The target is a bacterial SnoaL-like domain-containing protein. Its binding site is a largely hydrophobic surface formed by helices, strands and loops.

Target sequence: MSTEQLMQRFAAALETDISILKELCSENCKLWHSNDNVWMEQRPALEAFMVAQQAGMIPKFDEVRTMATANGFLAQTSLTMPKIGKIHALQLMTVKDGRISSIEEYIGPEMDLAARLAEA

Starting nanobody, numbered sequentially along its chain: QVQLQESGGGLVQPGGSLRLSCAASGSIYIIYLMGWYRQAPGKQREQVATINLLRITNYADSVKGRFTISRDNAKNTVYLQMNSLKPEDTAVYYCNARSILTLFTPADSWGQGTQVTVSS

Predicted complex (target, then binder):
């Protein structure tokens, strides 16, 4: 599968059916998050997301934007979570043999940094 | 992290009934799976029942037909109705919750346990 096809199907999966990632990702795909600096198997996280999306608990994304990179593609996503607020995230996908082999997710909740520094 | 508080345990005669409750609180977003596990003295912890956001359930064979799990998604609370209790059901019962903290980031939380004792 071409990187452009992977990018298009990835964006659609976020909005409609995340189970499509089973086809797009290798079976041993690894997942990393900036909030805890931990690598894990992608499949369990995907299954959790699938249940939540099917239950109607995942808000609509405010923005989903993709762009190609030398080793795969990047997704820039934004959504507003109840009680947490707006989150901007960046997912860096490494592509190998036409499939996503790893996802590194950088997570940025919106915050007023000036207000936070004034409290210090 | 999700904090889990069990209640409803106690002493009951064989053939009796108890209803366990477990309420989730803290920094939570989506709890996609909740369940009950139990551990008798000298035994390993075993799954009793689970229920997901879509109310799909799984039961251990030893409790099918006697125990019923249910959940209130709005309150993030799970219940275990235990009927026709047997001395073999004597154990500490633990609540478990699996949640999504961010996109693709699952988390696993356990309660402190509530004692159920079935004896004459």
């Amino acid at each position: 599968m071409s990187t452009e096809q992977l990018m298009q199907r990835f964006a659609a999966a976020l909005e409609t059916d995340i189970s499509i990632l089973k086809e797009l990702c290798s079976e041993n795909c690894k997942l990393w998050h900036s909030n805890d600096n931990v690598w894990m198997e992608q499949r369990p996280a995907l299954e959790a997301f699938m249940v939540a999306q099917q239950a109607g608990m995942i808000p609509k994304f405010d923005e989903v934007r993709t762009m190609a990179t030398a080793n795969g593609f990047l997704a820039q996503t934004s959504l507003t979570m109840p009680k947490i607020g707006k989150i901007h995230a960046l997912q860096l996908m490494t592509v190998k043999d036409g499939r996503i082999s790893s996802i590194e997710e950088y997570i940025g909740p919106e915050m007023d940094l000036a207000a936070r520094l004034a409290e210090a | 992290q999700v904090q889990l508080q069990e209640s409803g345990g106690g002493l009951v005669q064989p053939g009796g009934s108890l209803r366990l409750s477990c309420a989730a609180s803290g920094s939570i977003y989506i709890i996609y799976l909740m369940g009950w596990y139990r551990q008798a003295p000298g035994k390993q912890r075993e799954q009793v029942a689970t229920i997901n956001l879509l109310r799909i359930t799984n039961y251990a064979d030893s409790v099918k037909g006697r125990f019923t799990i249910s959940r209130d998604n709005a309150k993030n609370t799970v219940y275990l109705q235990m009927n026709s209790l047997k001395p073999e059901d004597t154990a500490v019962y633990y609540c478990n919750a699996r949640s999504i903290l961010t996109l693709f980031t699952p988390a696993d939380s356990w309660g402190q346990g509530t004692q159920v004792t079935v004896s004459s």

Every structure and outcome here is a computed estimate, not a measurement. Each step makes swaps in the binder and is compared with the baseline, the best design so far.

Problem: With Tyr29→Val in CDR1, Leu54→Tyr in CDR2 and Phe104→Asn in CDR3, how does predicted binding compare with the baseline?

Solution: It is far worse, by prediction, so the starting design stays. The variant cannot be placed reliably on the target. Losing the Phe104 ring, which lay against target Leu21 and Leu31, is a plausible cause, but the swaps cannot be judged separately.

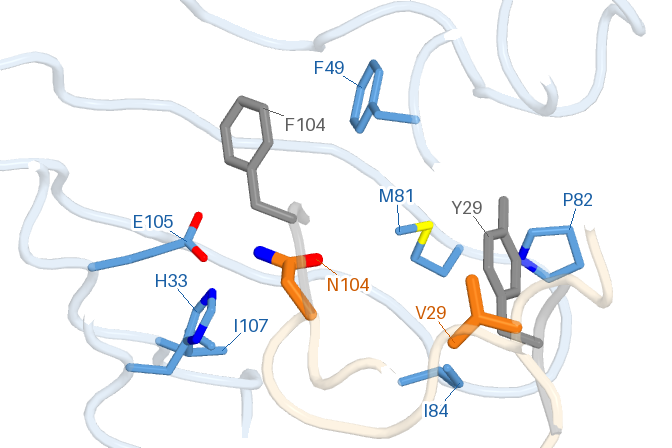
Phe104→Asn and Tyr29→Val laid onto the earlier pose near target His33, Phe49 and Met81, with old side chains gray, new ones orange and target residues blue. Only one of the repeated predictions is pictured each time, with dashes for its possible hydrogen bonds; some don't hold up in repeat predictions, and the text doesn't count them.

Problem: What does Tyr29→Gly do to modelled affinity?

Solution: It raises predicted affinity, and becomes the baseline. Tyrosine touched target Met81 and Pro82 and hydrogen-bonded to the Met57 backbone. Glycine instead makes a backbone hydrogen bond with Pro82, while binder Ile28 reaches target Lys83 and binder Ile30 gains Ile58 and Pro82. Removing the ring probably lets CDR1 settle closer.

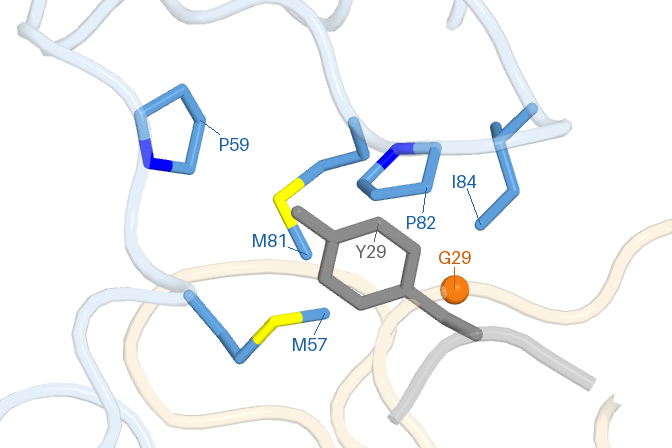
Tyr29→Gly near target Met57, Met81 and Pro82.

Problem: Is Thr105→Phe in CDR3 a help, a hindrance or neither?

Solution: Neither, in the model, so threonine stays. Phenylalanine keeps contact with target His33 and Ile107 and adds Asn35, but gives up hydrogen bonding to Glu105. The gain and loss may cancel.

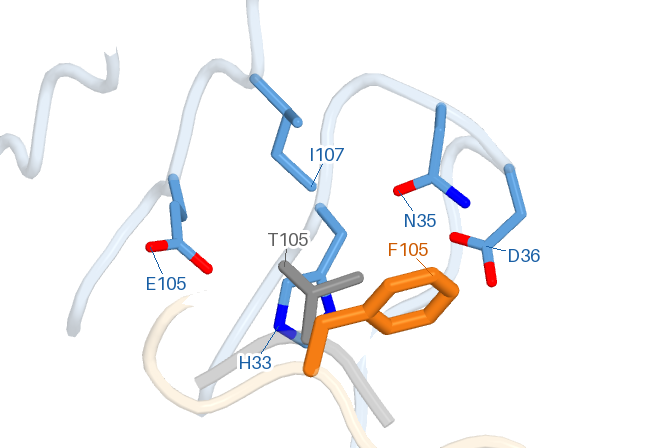
Thr105→Phe near target His33, Asn35 and Glu105.

Problem: With Pro106→Leu in CDR3, is the nanobody expected to hold the target more tightly or less?

Solution: More tightly, as modelled, and leucine is carried forward. Proline rested on target His33 and Met40, whereas leucine reaches the helix at Ala45. Binder Leu103 also gains target Phe10. A longer side chain on a freer backbone may seat the loop better.

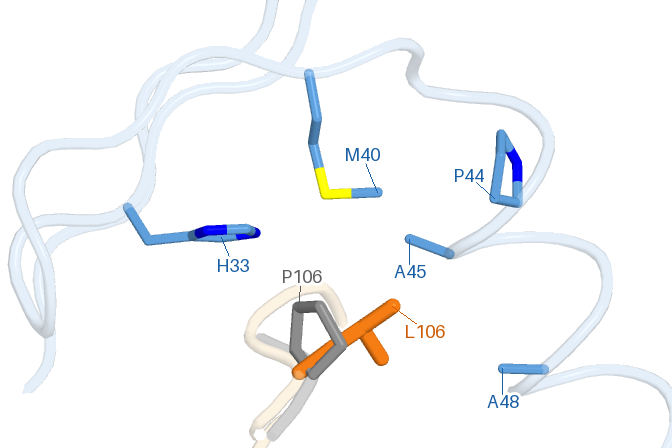
Pro106→Leu near target His33, Met40 and Ala45.

Problem: How does Tyr32→Gly in CDR1 affect computed affinity?

Solution: It lowers predicted affinity, so tyrosine stays. The ring covered target Ala48, and glycine makes no lasting contact. So small a target residue probably needs a large partner to reach it.

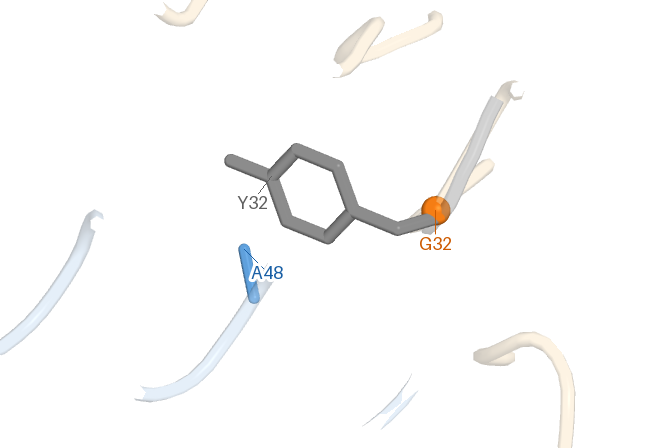
Tyr32→Gly beside target Ala48.

Problem: What is your verdict on Ala107→Phe in CDR3?

Solution: Computed binding is about unchanged, and the swap is set aside. Neither side chain holds a contact with the target, so the added ring seems to have little to offer.

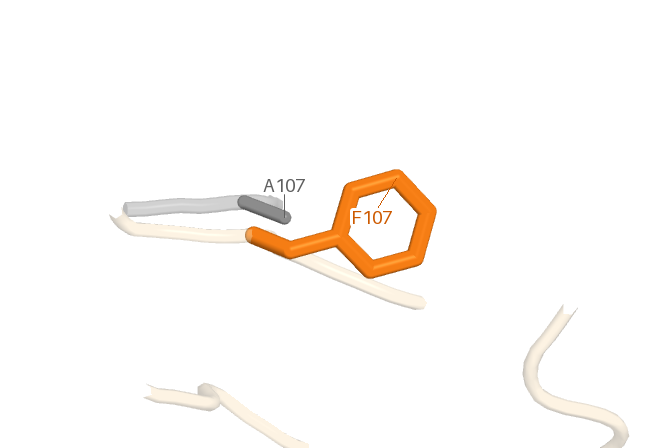
Ala107→Phe, with no target residue close enough to draw.

Problem: Given Gly29→Tyr, Leu101→Phe and Asp108→Gln, how does modelled binding fare against the baseline?

Solution: It is predicted to be far worse, and the baseline stands. Tyrosine forfeits the backbone bond to target Pro82 and only grazes Ile84. In CDR3, Phe101 leans on target Ile84, while position 108 remains out of contact. Undoing the earlier glycine swap likely costs something, though the others may contribute.

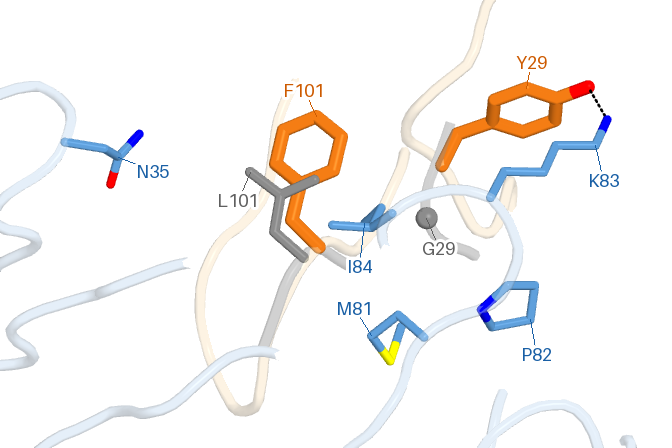
Leu101→Phe and Gly29→Tyr near target Met81, Pro82 and Ile84.

Problem: What is expected to happen to affinity with Phe104→Val?

Solution: Predicted affinity falls sharply, so phenylalanine stays. Its ring contacted target Phe10, Leu21, Leu31, Gln91, Ile103 and Glu105. Valine keeps only Leu31 and Glu105 of these, and retains the backbone bond to His33 but loses the one to Glu105. It is hydrophobic, but apparently too short to fill this pocket.

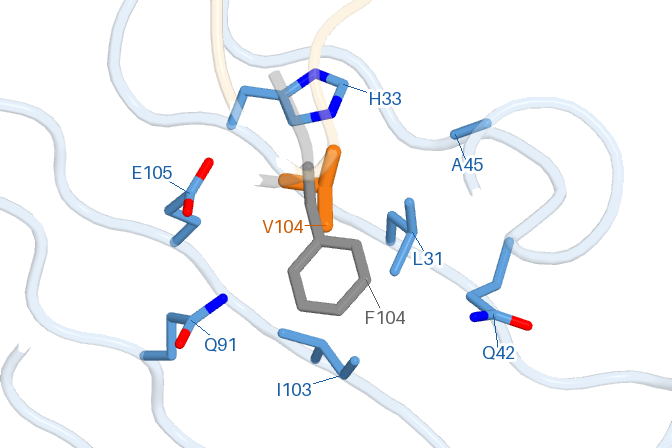
Phe104→Val near target Leu31, Ile103 and Glu105.

Problem: Taken together, do Ile30→Val, Thr102→Val and Ala107→Phe help or hinder?

Solution: They help, by prediction, and all join the baseline. In CDR3, Val102 gives up threonine's hydrogen bond to target Glu105 but adds Leu79 and Ala89 to its contacts with Ile87 and Ile107. A methyl in place of a hydroxyl plausibly suits these nonpolar strand residues.

In CDR1, Val30 keeps target Met57 and trades Ile58, Met81 and Pro82 for Ala52, and binder Gly29 loses its bond to Pro82. Phe107, neutral alone earlier, just brushes target Asn35. Neither valine is tested alone, so neither can claim the gain.

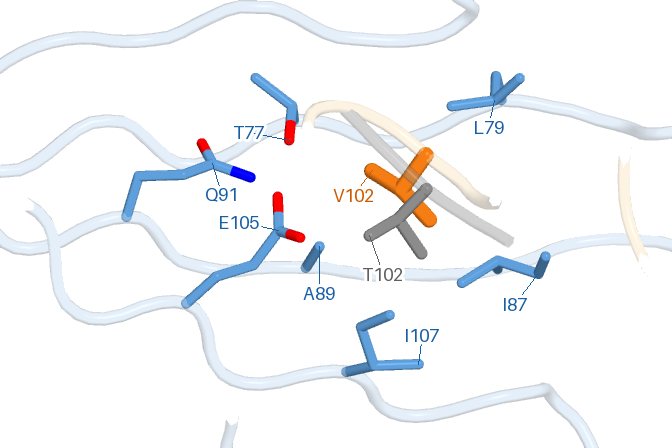
Thr102→Val among target Leu79, Ile87, Ala89 and Ile107.

Problem: Does Leu103→Arg in CDR3 strengthen or weaken computed binding?

Solution: It greatly weakens predicted binding, so leucine stays. Leucine nestled among target Phe10, Leu14, Phe49, Phe61 and Gln91. Arginine hydrogen-bonds to Thr77 and Gln91 but loses Phe10, Phe61 and the backbone bond to Glu105. The new bonds probably cannot repay the cost of burying a charge among aromatic rings.

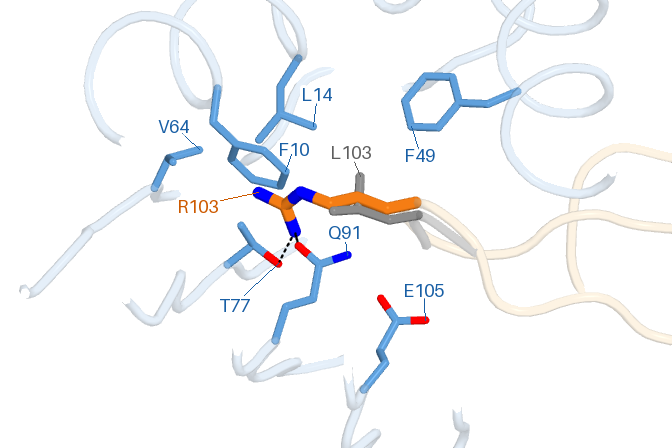
Leu103→Arg near target Phe10, Phe49, Thr77 and Gln91.

Problem: What does Gly29→Pro do to modelled affinity?

Solution: Nothing meaningful in the prediction, and glycine stays. By now glycine only skims target Met81 and Ile84, and proline skims Ile84. A compact residue seems acceptable here even without glycine's flexibility.

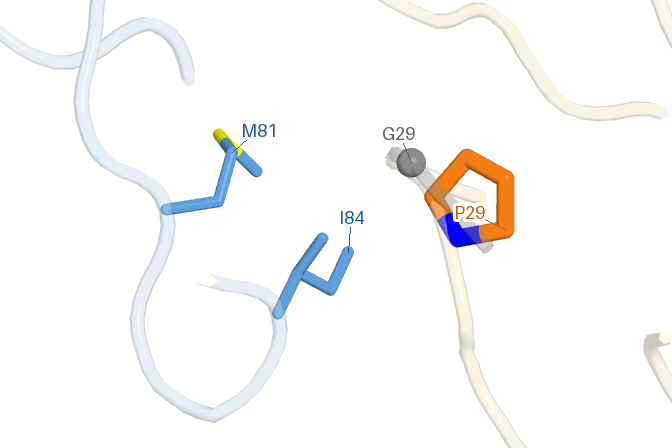
Gly29→Pro near target Met81 and Ile84.

Problem: Would you call Thr105→Arg a help or a hindrance?

Solution: A hindrance, as modelled, so it is dropped. Arginine forms a salt bridge with target Asp36 and touches His33 and Val38, but abandons Glu105 and Ile107. The pose shifts, and binder Leu103 loses target Phe10. Since phenylalanine lost the Glu105 bonds without harm, the shift may be the greater cost.

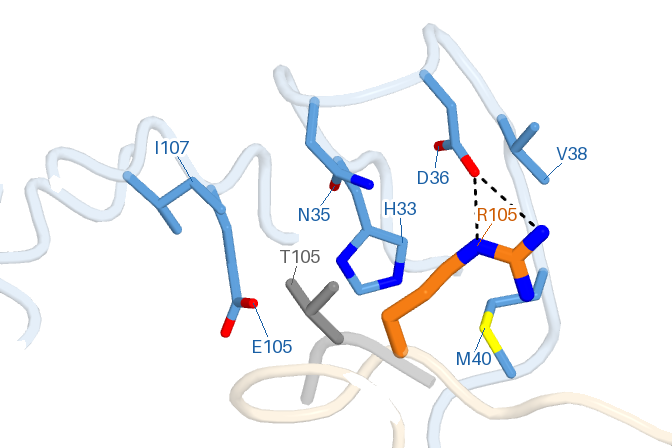
Thr105→Arg near target His33, Asp36 and Glu105.

Problem: After Ile28→Val, Leu53→Met and Leu101→Val, is predicted binding stronger or weaker than the baseline's?

Solution: Far weaker, as computed, and none of the swaps is kept. In CDR2, Met53 adds target Ala52 and Met57 to Val51 and Ala55. Val28 loses a faint touch on target Ile84, and Val101 moves from Ile87 to Ile84. Binder Leu103 also loses its backbone bond to target Glu105. These modest changes do not clearly explain so large a drop.

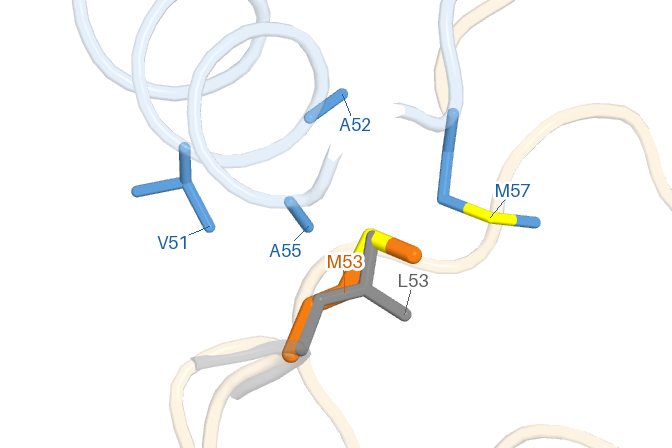
Leu53→Met near target Val51, Ala52, Ala55 and Met57.

Problem: How does computed affinity respond to Leu106→Pro?

Solution: Predicted affinity drops steeply, so leucine stays. It spanned target Met40 and Ala45, whereas proline keeps only Met40. This reversal supports the earlier inference that reach toward the helix, or backbone freedom, matters.

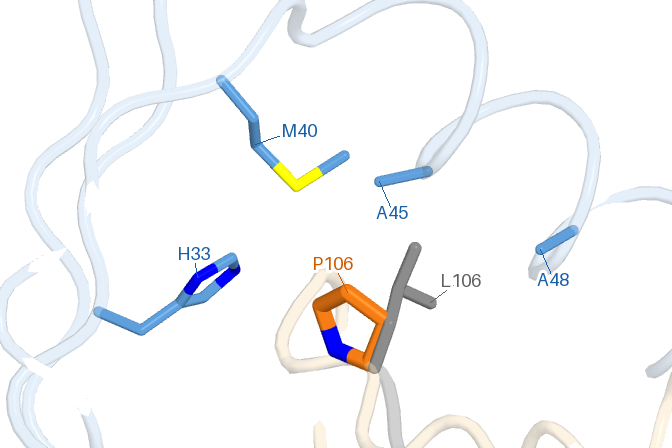
Leu106→Pro near target Met40 and Ala45.

Problem: Does Tyr32→Ser help, hinder or do neither?

Solution: It is a large hindrance in the model, and tyrosine stays. Serine scarcely reaches target Ala48, while binder Leu103 loses target Phe61 and binder Leu106 loses Met40. As glycine also suggested, bulk seems important here, perhaps partly to brace CDR3.

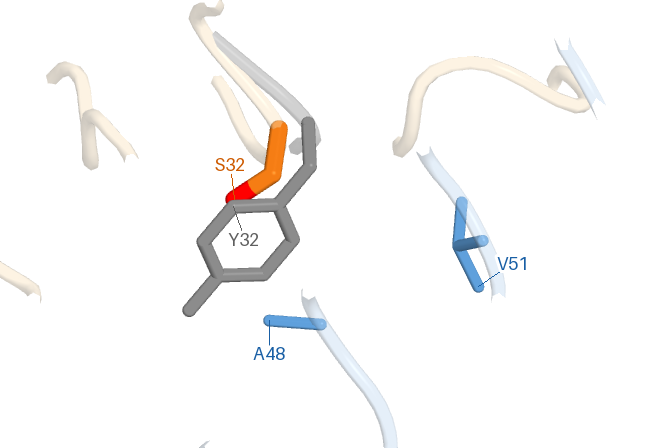
Tyr32→Ser near target Ala48 and Val51.

Problem: With Gly29→Asn, Phe104→Tyr and Leu106→Ile, how well is the nanobody expected to bind compared with the baseline?

Solution: Far worse, by prediction, so the baseline stands. Asn29 hydrogen-bonds to the backbone of target Pro82, and Ile106 adds Pro44 to Met40 and Ala45. Tyr104 gains target Phe49 and Phe61 but loses Leu21, Ile103 and its backbone bonds to His33 and Glu105. A hydroxyl may sit badly in this nonpolar pocket, though no swap is isolated.

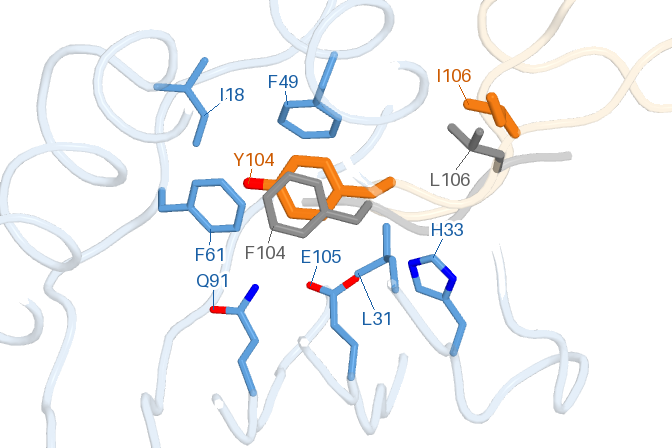
Phe104→Tyr and Leu106→Ile, with target Leu31, His33, Phe49 and Glu105.

The best design carries Tyr29→Gly, Ile30→Val, Thr102→Val, Pro106→Leu and Ala107→Phe. It is predicted to bind far better than the start, with a confidently modelled interface.

Final sequence: QVQLQESGGGLVQPGGSLRLSCAASGSIGVIYLMGWYRQAPGKQREQVATINLLRITNYADSVKGRFTISRDNAKNTVYLQMNSLKPEDTAVYYCNARSILVLFTLFDSWGQGTQVTVSS

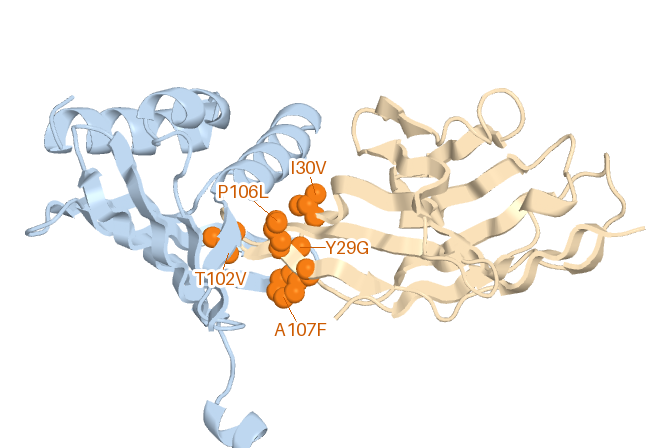
The final complex, with the target pale blue, the binder pale orange and the changed side chains as orange spheres.

The predictions favor a hydrophobic CDR3 anchored by backbone hydrogen bonds to target His33 and Glu105. Binder Leu103 belongs among target Phe10, Leu14, Phe49 and Phe61, and binder Phe104 supplies a large nonpolar ring for Leu21, Leu31, Leu46 and Ile103. Beside them, binder Leu106 spans target Met40 and Ala45, and Val102 fits the strands, although its own contribution is unproven.

In CDR1, they favor a bulky residue such as Tyr32 over target Ala48, and a compact glycine or proline at binder position 29. The CDR2 leucines cover target Val51 and Ala55 but are never tested alone. Binder position 105 tolerates threonine or phenylalanine, and alanine or phenylalanine serves at 107.

They disfavor shrinking binder residues 32 or 104, proline at 106, and arginine at 103 or 105, even when it brings a new hydrogen bond or salt bridge.